# Reading a nanobody interface on a UPF0102 protein

The surface covered here runs along one face of a helix, through the following loop and onto a strand, mixing charged side chains, hydrophobic ones and exposed backbone. It belongs to the UPF0102 protein GBA63_10065 from Rubrobacteraceae, and the binder is a 113-residue nanobody. All structures and binding effects below are model predictions, not experimental findings.

Target: MPGPPPELRRGLGLNNRPSGKRGERLARRFLEERGYTVVDQNYRTRHGELDLVASKDGTLVVVEVKLRRGTGFGDPLEAITLRKQRTIRAITEEYLLEKSPTFHTLRFDAIGILARSDGVRISHVTDAF

Starting nanobody: QVQLQESGGGLVQPGGSLRLSCAASGTIYGGYYMGWYRQAPGKERELVASIQSQGRINYAESVEGRFTISRDNVKNTLYLQMNSLKPEDTAMYYCRDLLYGSWGQGTQVTVSS

Co-folded model of the target and the binder:
């Protein structure tokens, strides 16, 4: 018995074709499984975007997500340049002014995702910058 | 870039009061996300109180009702009024710009008979 046409399988919400945002979906699930609530995603300004904004136990967390593919066994997380760090903080200032969220403290994290043929490896660094 | 300097620490008896000050210099973009942290010997640094834009304030549970954070935007100074001090409040107290991450050098508070 022939299966459904490839186009129909994709059309039934199985449109899980690779996209530029796959890493962010993985990072969001990773955080939610660990007790975070993702309160914002892809917050954009003229100067760039914040990937994820999450909350846990009164801490507001801005999370930079890096996805790479490779065959290496090294740490999935690359260093975030000082320029990128400054940009993220500036966008965060705009975010805080616009959204006025309530929080006890603010933290900047990184999530690195290394996609390999045999699966993915996820590294979460708290207070990454 | 913000440079921060704390003052006002000292030795005080239980039940006493102290007022800490944090003078900020350099560029402060409103200085609206500031906080006080403390670190007791052998312990991690913990948040004590923070103040946000439009005067929103948060306190650690252990100090709520006893400590009051405030800010003088004209003098670029953050304050911590500490009342009803207890021996467990003994620590080095630091002020911090929460958004840009700058730290002061700290001021010692010791509560002892």
């Amino acid at each position: 018995m022939p299966g459904p046409p490839p186009e129909l399988r994709r059309g039934l919400g199985l449109n899980n074709r690779p996209s530029g945002k796959r890493g962010e979906r993985l990072a969001r699930r990773f955080l939610e499984e660990r007790g975070y609530t993702v309160v914002d995603q892809n917050y954009r300004t003229r100067h760039g975007e914040l990937d994820l904004v999450a909350s846990k136990d009164g801490t507001l967390v801005v999370v930079e997500v890096k996805l790479r593919r490779g065959t290496g066994f090294g740490d999935p997380l690359e260093a975030i340049t000082l320029r990128k760090q400054r940009t993220i903080r500036a966008i965060t200032e705009e975010y805080l002014l616009e959204k006025s969220p309530t929080f006890h403290t603010l933290r900047f994290d990184a999530i690195g995702i290394l996609a390999r043929s045999d699966g993915v490896r996820i590294s979460h660094v708290t207070d990454a910058f | 870039q913000v440079q921060l300097q704390e003052s006002g620490g000292g030795l005080v008896q239980p039940g006493g009061s102290l007022r800490l000050s944090c003078a900020a210099s350099g560029t402060i973009y409103g200085g609206y996300y500031m906080g006080w942290y403390r670190q007791a010997p052998g312990k991690e640094r913990e948040l004590v109180a923070s103040i946000q834009s439009q005067g929103r304030i948060n306190y650690a549970e252990s100090v709520e009702g006893r400590f009051t954070i405030s800010r003088d935007n004209v003098k670029n100074t953050l304050y911590l009024q500490m009342n009803s001090l207890k021996p467990e409040d003994t620590a080095m107290y630091y002020c911090r710009d929460l958004l840009y991450g700058s730290w002061g050098q700290g001021t010692q508070v010791t509560v002892s008979s």

Numbering is sequential along each chain and follows no antibody scheme. The nanobody's CDR3 meets target helix residues R89, T92 and E93, while CDR1 reaches target L96 and F103. CDR2 follows the target loop from S100 to H104, and framework residues Y37 and L47 sit by target T105. Each mutant is built from the running best, initially the starting nanobody, and compared with it.

## L99I/Y100H

How would L99I/Y100H change the interaction with the target?

Result: It is predicted to weaken it. In CDR3, L99 packs against target T92 and E93 and hydrogen-bonds to R89 through its backbone. Y100 rests on R89 and hydrogen-bonds to E93. Isoleucine branches earlier and histidine is shorter, so either could spoil this fit. The mutant has no reliable pose to tell us which.

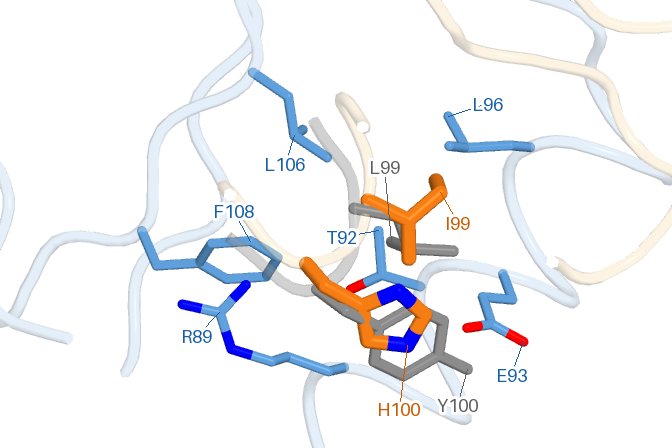
L99I/Y100H near target R89, T92, E93 and L96, with old side chains gray, new ones orange and target residues blue. Each close-up shows one of several predicted models, with close polar atoms joined by dashes; a bond that most other predictions lack is treated as absent in the text.

## L99A

If we make L99A, do we lose affinity?

Result: Yes, predicted affinity falls. Alanine could still offer a backbone hydrogen bond to target R89, yet the model no longer places the binder with confidence. This suggests that leucine's packing against T92 and E93 matters in itself.

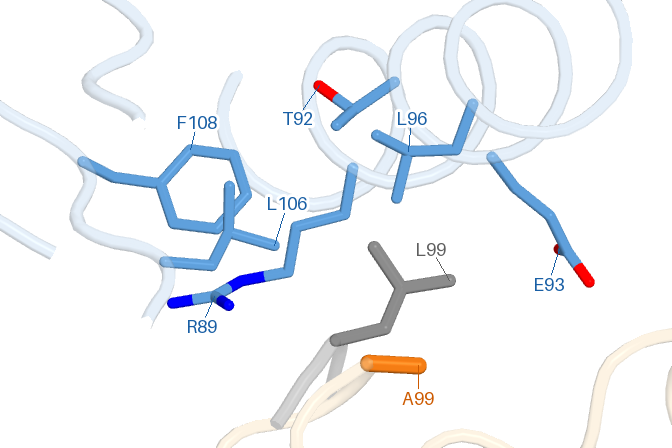
L99A laid onto the earlier design's pose, near target R89, T92, E93 and L96.

## Y29A/Y100R

Does Y29A/Y100R improve binding, or is it a liability?

Result: It's a predicted liability. Y29 in CDR1 only grazes target E93, whereas Y100 engages both E93 and R89. Arginine might pair with E93 but would also bring positive charge beside R89. The pose becomes uncertain, and neither replacement can be blamed alone.

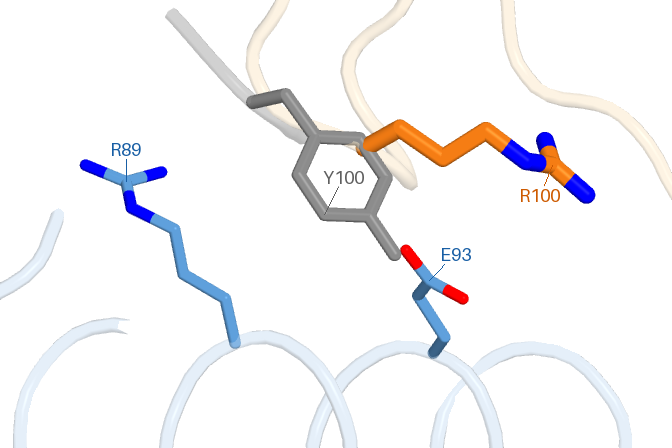
Y100R beside target R89 and E93.

## Q52D/L98I

Consider Q52D/L98I. Does it raise, lower, or preserve binding?

Result: It lowers predicted binding. Q52 in CDR2 lies against target F103 and hydrogen-bonds to its backbone, while L98 in CDR3 brushes T105 and L106. Aspartate is shorter than glutamine and lacks its amide donor. That is a plausible cause, though no dependable pose emerges and L98I may contribute.

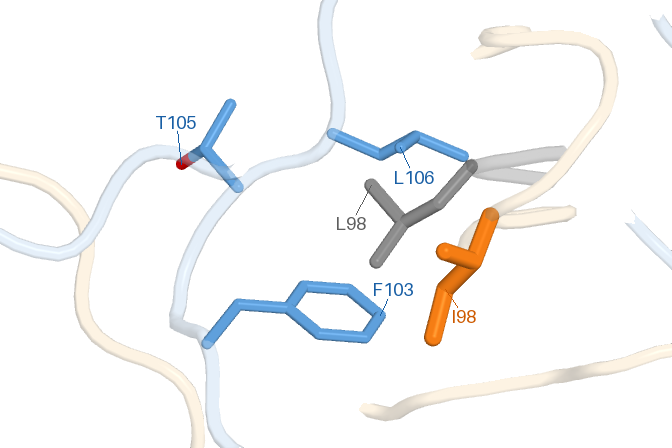
L98I near target F103, T105 and L106.

## Y59R

Is Y59R tolerated without loss of affinity?

Result: Yes, predicted affinity is about the same. Neither tyrosine nor arginine at this CDR2 position keeps a steady contact with the target, which probably explains the indifference. The running best keeps Y59.

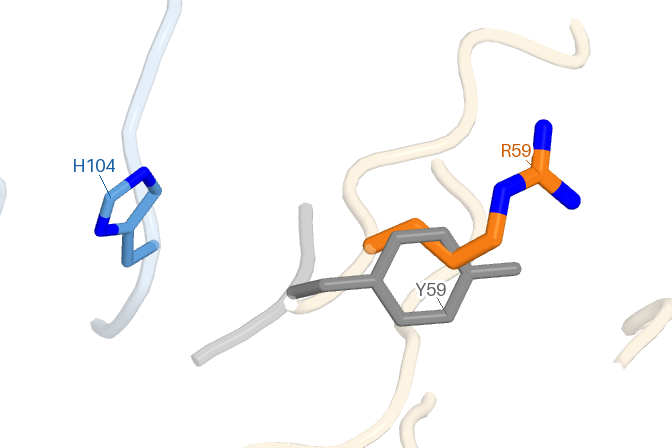
Y59R with target H104.

## Y33G

How would Y33G affect the interaction?

Result: The prediction is that it would weaken it. Y33 in CDR1 lays its ring against target L96 and F103. Glycine leaves nothing to cover these hydrophobic side chains and makes the backbone more flexible, either of which could explain why the pose is no longer well defined.

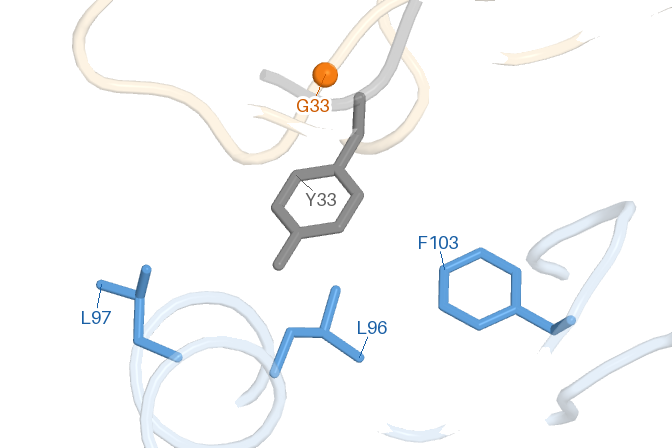
Y33G near target L96, L97 and F103.

## S50A

If we make S50A, does affinity drop?

Result: Yes, it is expected to. S50 in CDR2 hydrogen-bonds to the backbone of target H104. Alanine removes only the hydroxyl, yet the model cannot settle on a pose, so this small polar group appears to help position the binder.

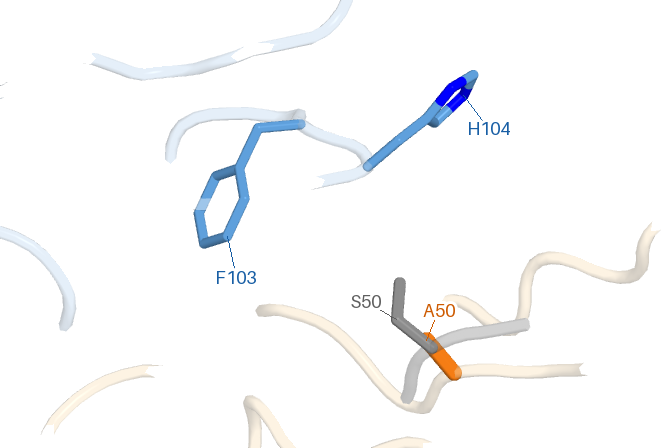
S50A beside target F103 and H104.

## Y33W/G101Y

Is Y33W/G101Y an improvement or a liability?

Result: A liability, by prediction. Both replacements add bulk, one where Y33 meets target L96 and F103, the other where CDR3's G101 skims R89. Crowding or the loss of glycine's flexibility could be responsible, but with two changes and no trustworthy pose, the cause stays open.

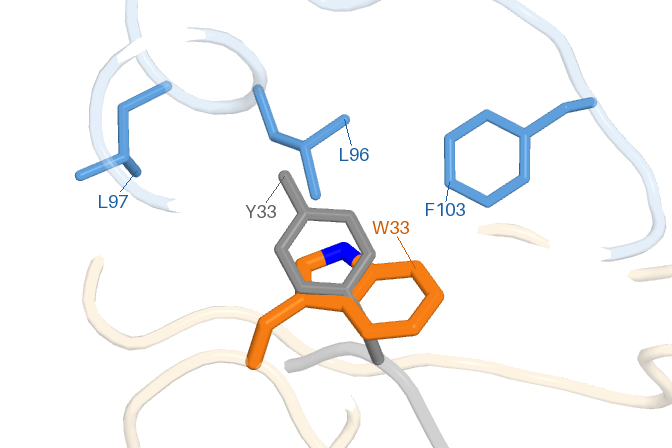
Y33W near target L96, L97 and F103.

## Y32K

Consider Y32K. Does binding rise, fall, or hold?

Result: It rises in the model. Y32 in CDR1 has no lasting target contact, while lysine just reaches target E93. So light a touch explains little, but attraction between opposite charges is a reasonable inference. The Y32K mutant becomes the running best.

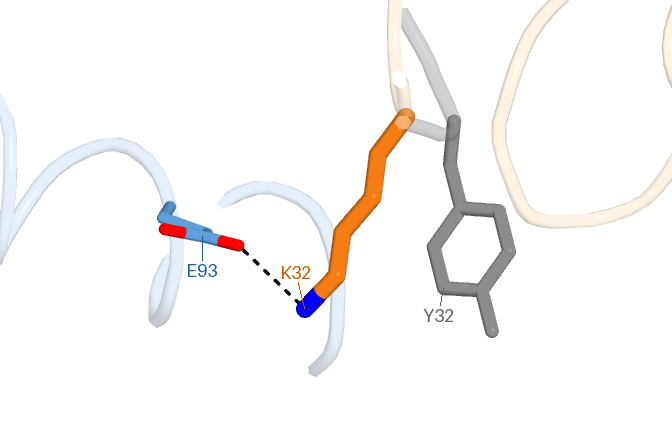
Y32K beside target E93.

## K32L/G55D

Is K32L/G55D tolerated without loss of affinity?

Result: No, predicted affinity is lost. Leucine packs against target E93 and L97, and binder R56 gains a hydrogen bond to the backbone of target P101. Position 55 in CDR2 makes no steady contact before or after. The added contacts do not explain the decline, which may reflect the lost positive charge near E93 or the glycine replacement. K32 and G55 stay.

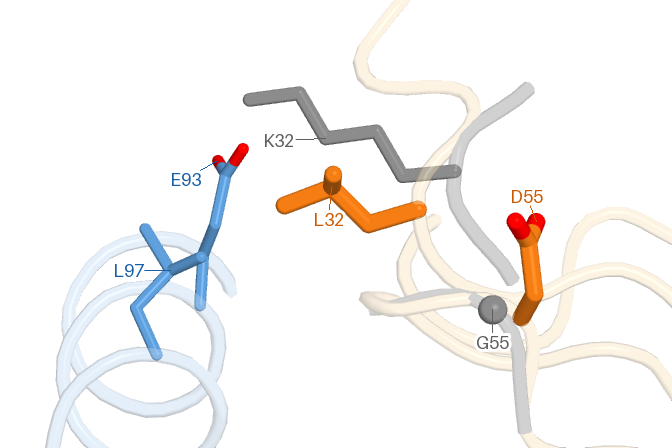
K32L/G55D with target E93 and L97.

## Q52Y/L99E

How would Q52Y/L99E change the interaction?

Result: It would weaken it greatly, the model predicts. Tyrosine puts a bulky ring where Q52 bonds to the backbone of target F103. Glutamate puts negative charge where L99 packs against T92 and the already negative E93. Either could be disruptive, and no convincing pose remains.

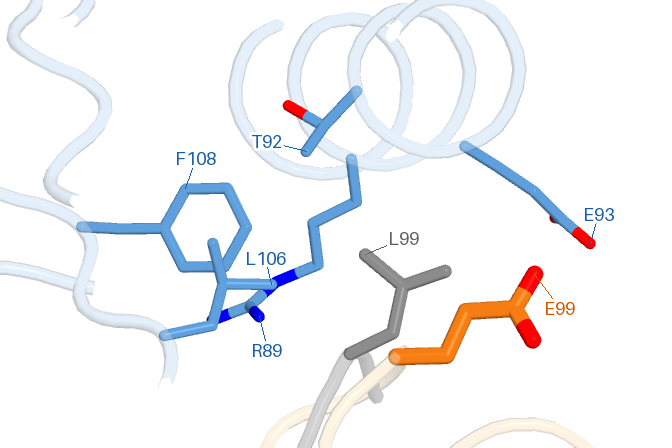
L99E laid onto the earlier design's pose, near target R89, T92 and E93.

## L99Y/Y100G

If we make L99Y/Y100G, do we lose affinity?

Result: Yes, predicted affinity falls sharply. A larger ring takes leucine's place against target T92 and E93, while glycine removes the side chain that engages R89 and E93. The binder's placement becomes uncertain. Apparently, an aromatic at 99 cannot stand in for the original pair.

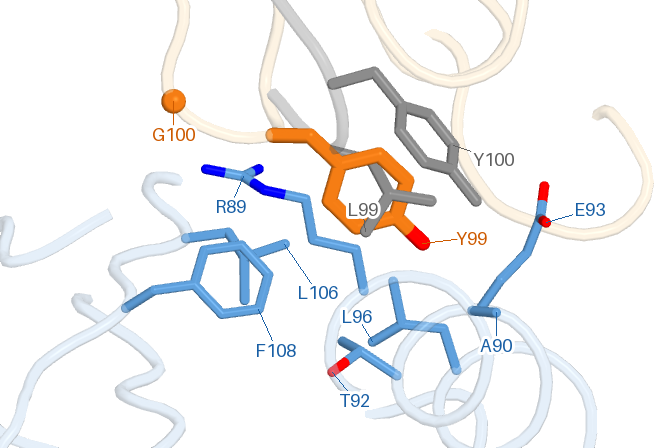
L99Y/Y100G near target R89, T92, E93 and L96.

## Y33W/S53H

Does Y33W/S53H improve binding, or is it a liability?

Result: It improves predicted binding. Tryptophan keeps tyrosine's contacts with target L96 and F103 and extends to E93 and L97. In CDR2, histidine packs against L97 where serine had no steady contact. Binder L99 also gains packing against target R89.

Broader coverage of the helix probably helps, though the replacements share the credit. The earlier loss with Y33W may therefore reflect G101Y or the absence of K32 and H53. This mutant is the new running best.

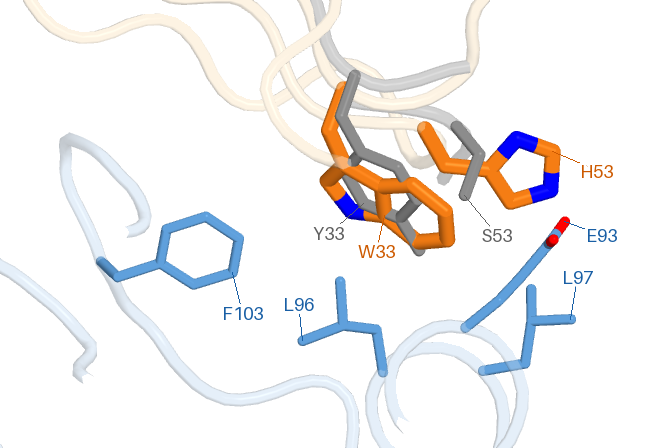
Y33W/S53H with target E93, L96, L97 and F103.

## W33F

Consider W33F. Does it raise, lower, or preserve binding?

Result: It lowers computed binding. Phenylalanine still meets target L96, L97 and F103 but no longer reaches E93. Binder K32 picks up L97, while S50 loses its bond to the target H104 backbone and L99 its packing against R89. The larger ring seems to help seat the wider interface, so W33 stays.

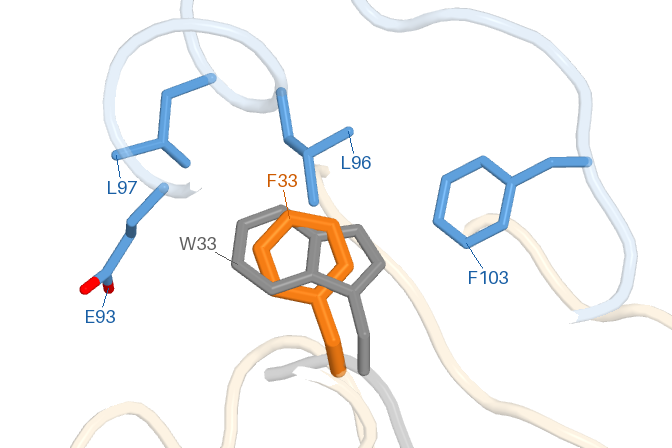
W33F with target E93, L96, L97 and F103.

## N58H

Is N58H tolerated without loss of affinity?

Result: Yes, and predicted affinity even improves. N58 in CDR2 packs against target H104 and hydrogen-bonds to the backbone of F103. Histidine gives up that bond and both packs against and hydrogen-bonds to H104. A polar ring may simply suit this neighbor better. N58H joins the running best.

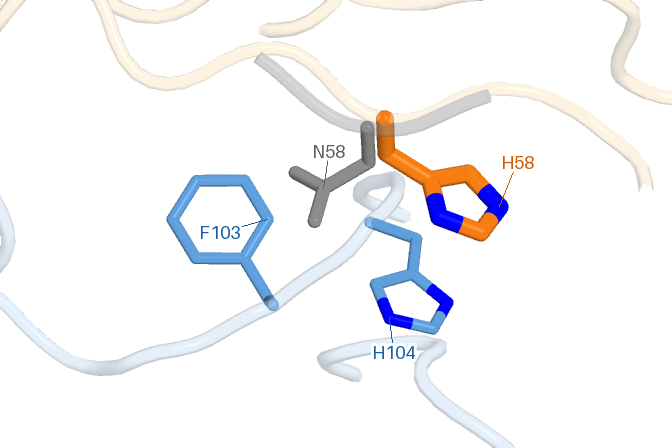
N58H beside target F103 and H104.

## The final design

The best design overall carries Y32K/Y33W/S53H/N58H and is predicted to bind far better than the start.

Final nanobody: QVQLQESGGGLVQPGGSLRLSCAASGTIYGGKWMGWYRQAPGKERELVASIQHQGRIHYAESVEGRFTISRDNVKNTLYLQMNSLKPEDTAMYYCRDLLYGSWGQGTQVTVSS

Its interface is confidently modelled, with binder K32 now forming a salt bridge to target E93 and binder L99 also reaching target L106. H53 is not among the main contacts here, so its own contribution remains uncertain.

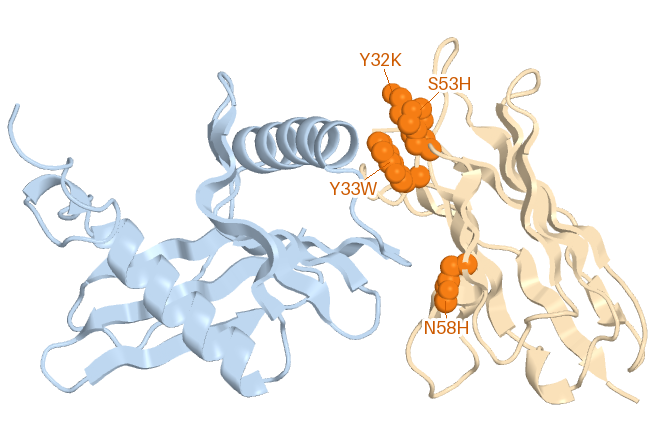
The final complex, with the target pale blue, the binder pale orange and side chains that differ from the start as orange spheres.

## What this target wants

Along the helix, the predictions favor a positive charge at binder position 32 near target E93, and tryptophan at 33 spanning E93, L96, L97 and F103. They also favor keeping leucine at 99 and tyrosine at 100 against the stretch from R89 to E93.

Along the loop, they favor hydrogen-bonding side chains: binder S50 and Q52 for the target backbone, and H58 for target H104. Framework Y37 and L47 hold the area around target T105, though neither is varied here.

The predictions argue against shrinking binder positions 33 or 99, or removing the hydroxyl at 50. Replacements at 52 and 100, and tyrosine at 101, also call for caution, although these appear only in paired changes.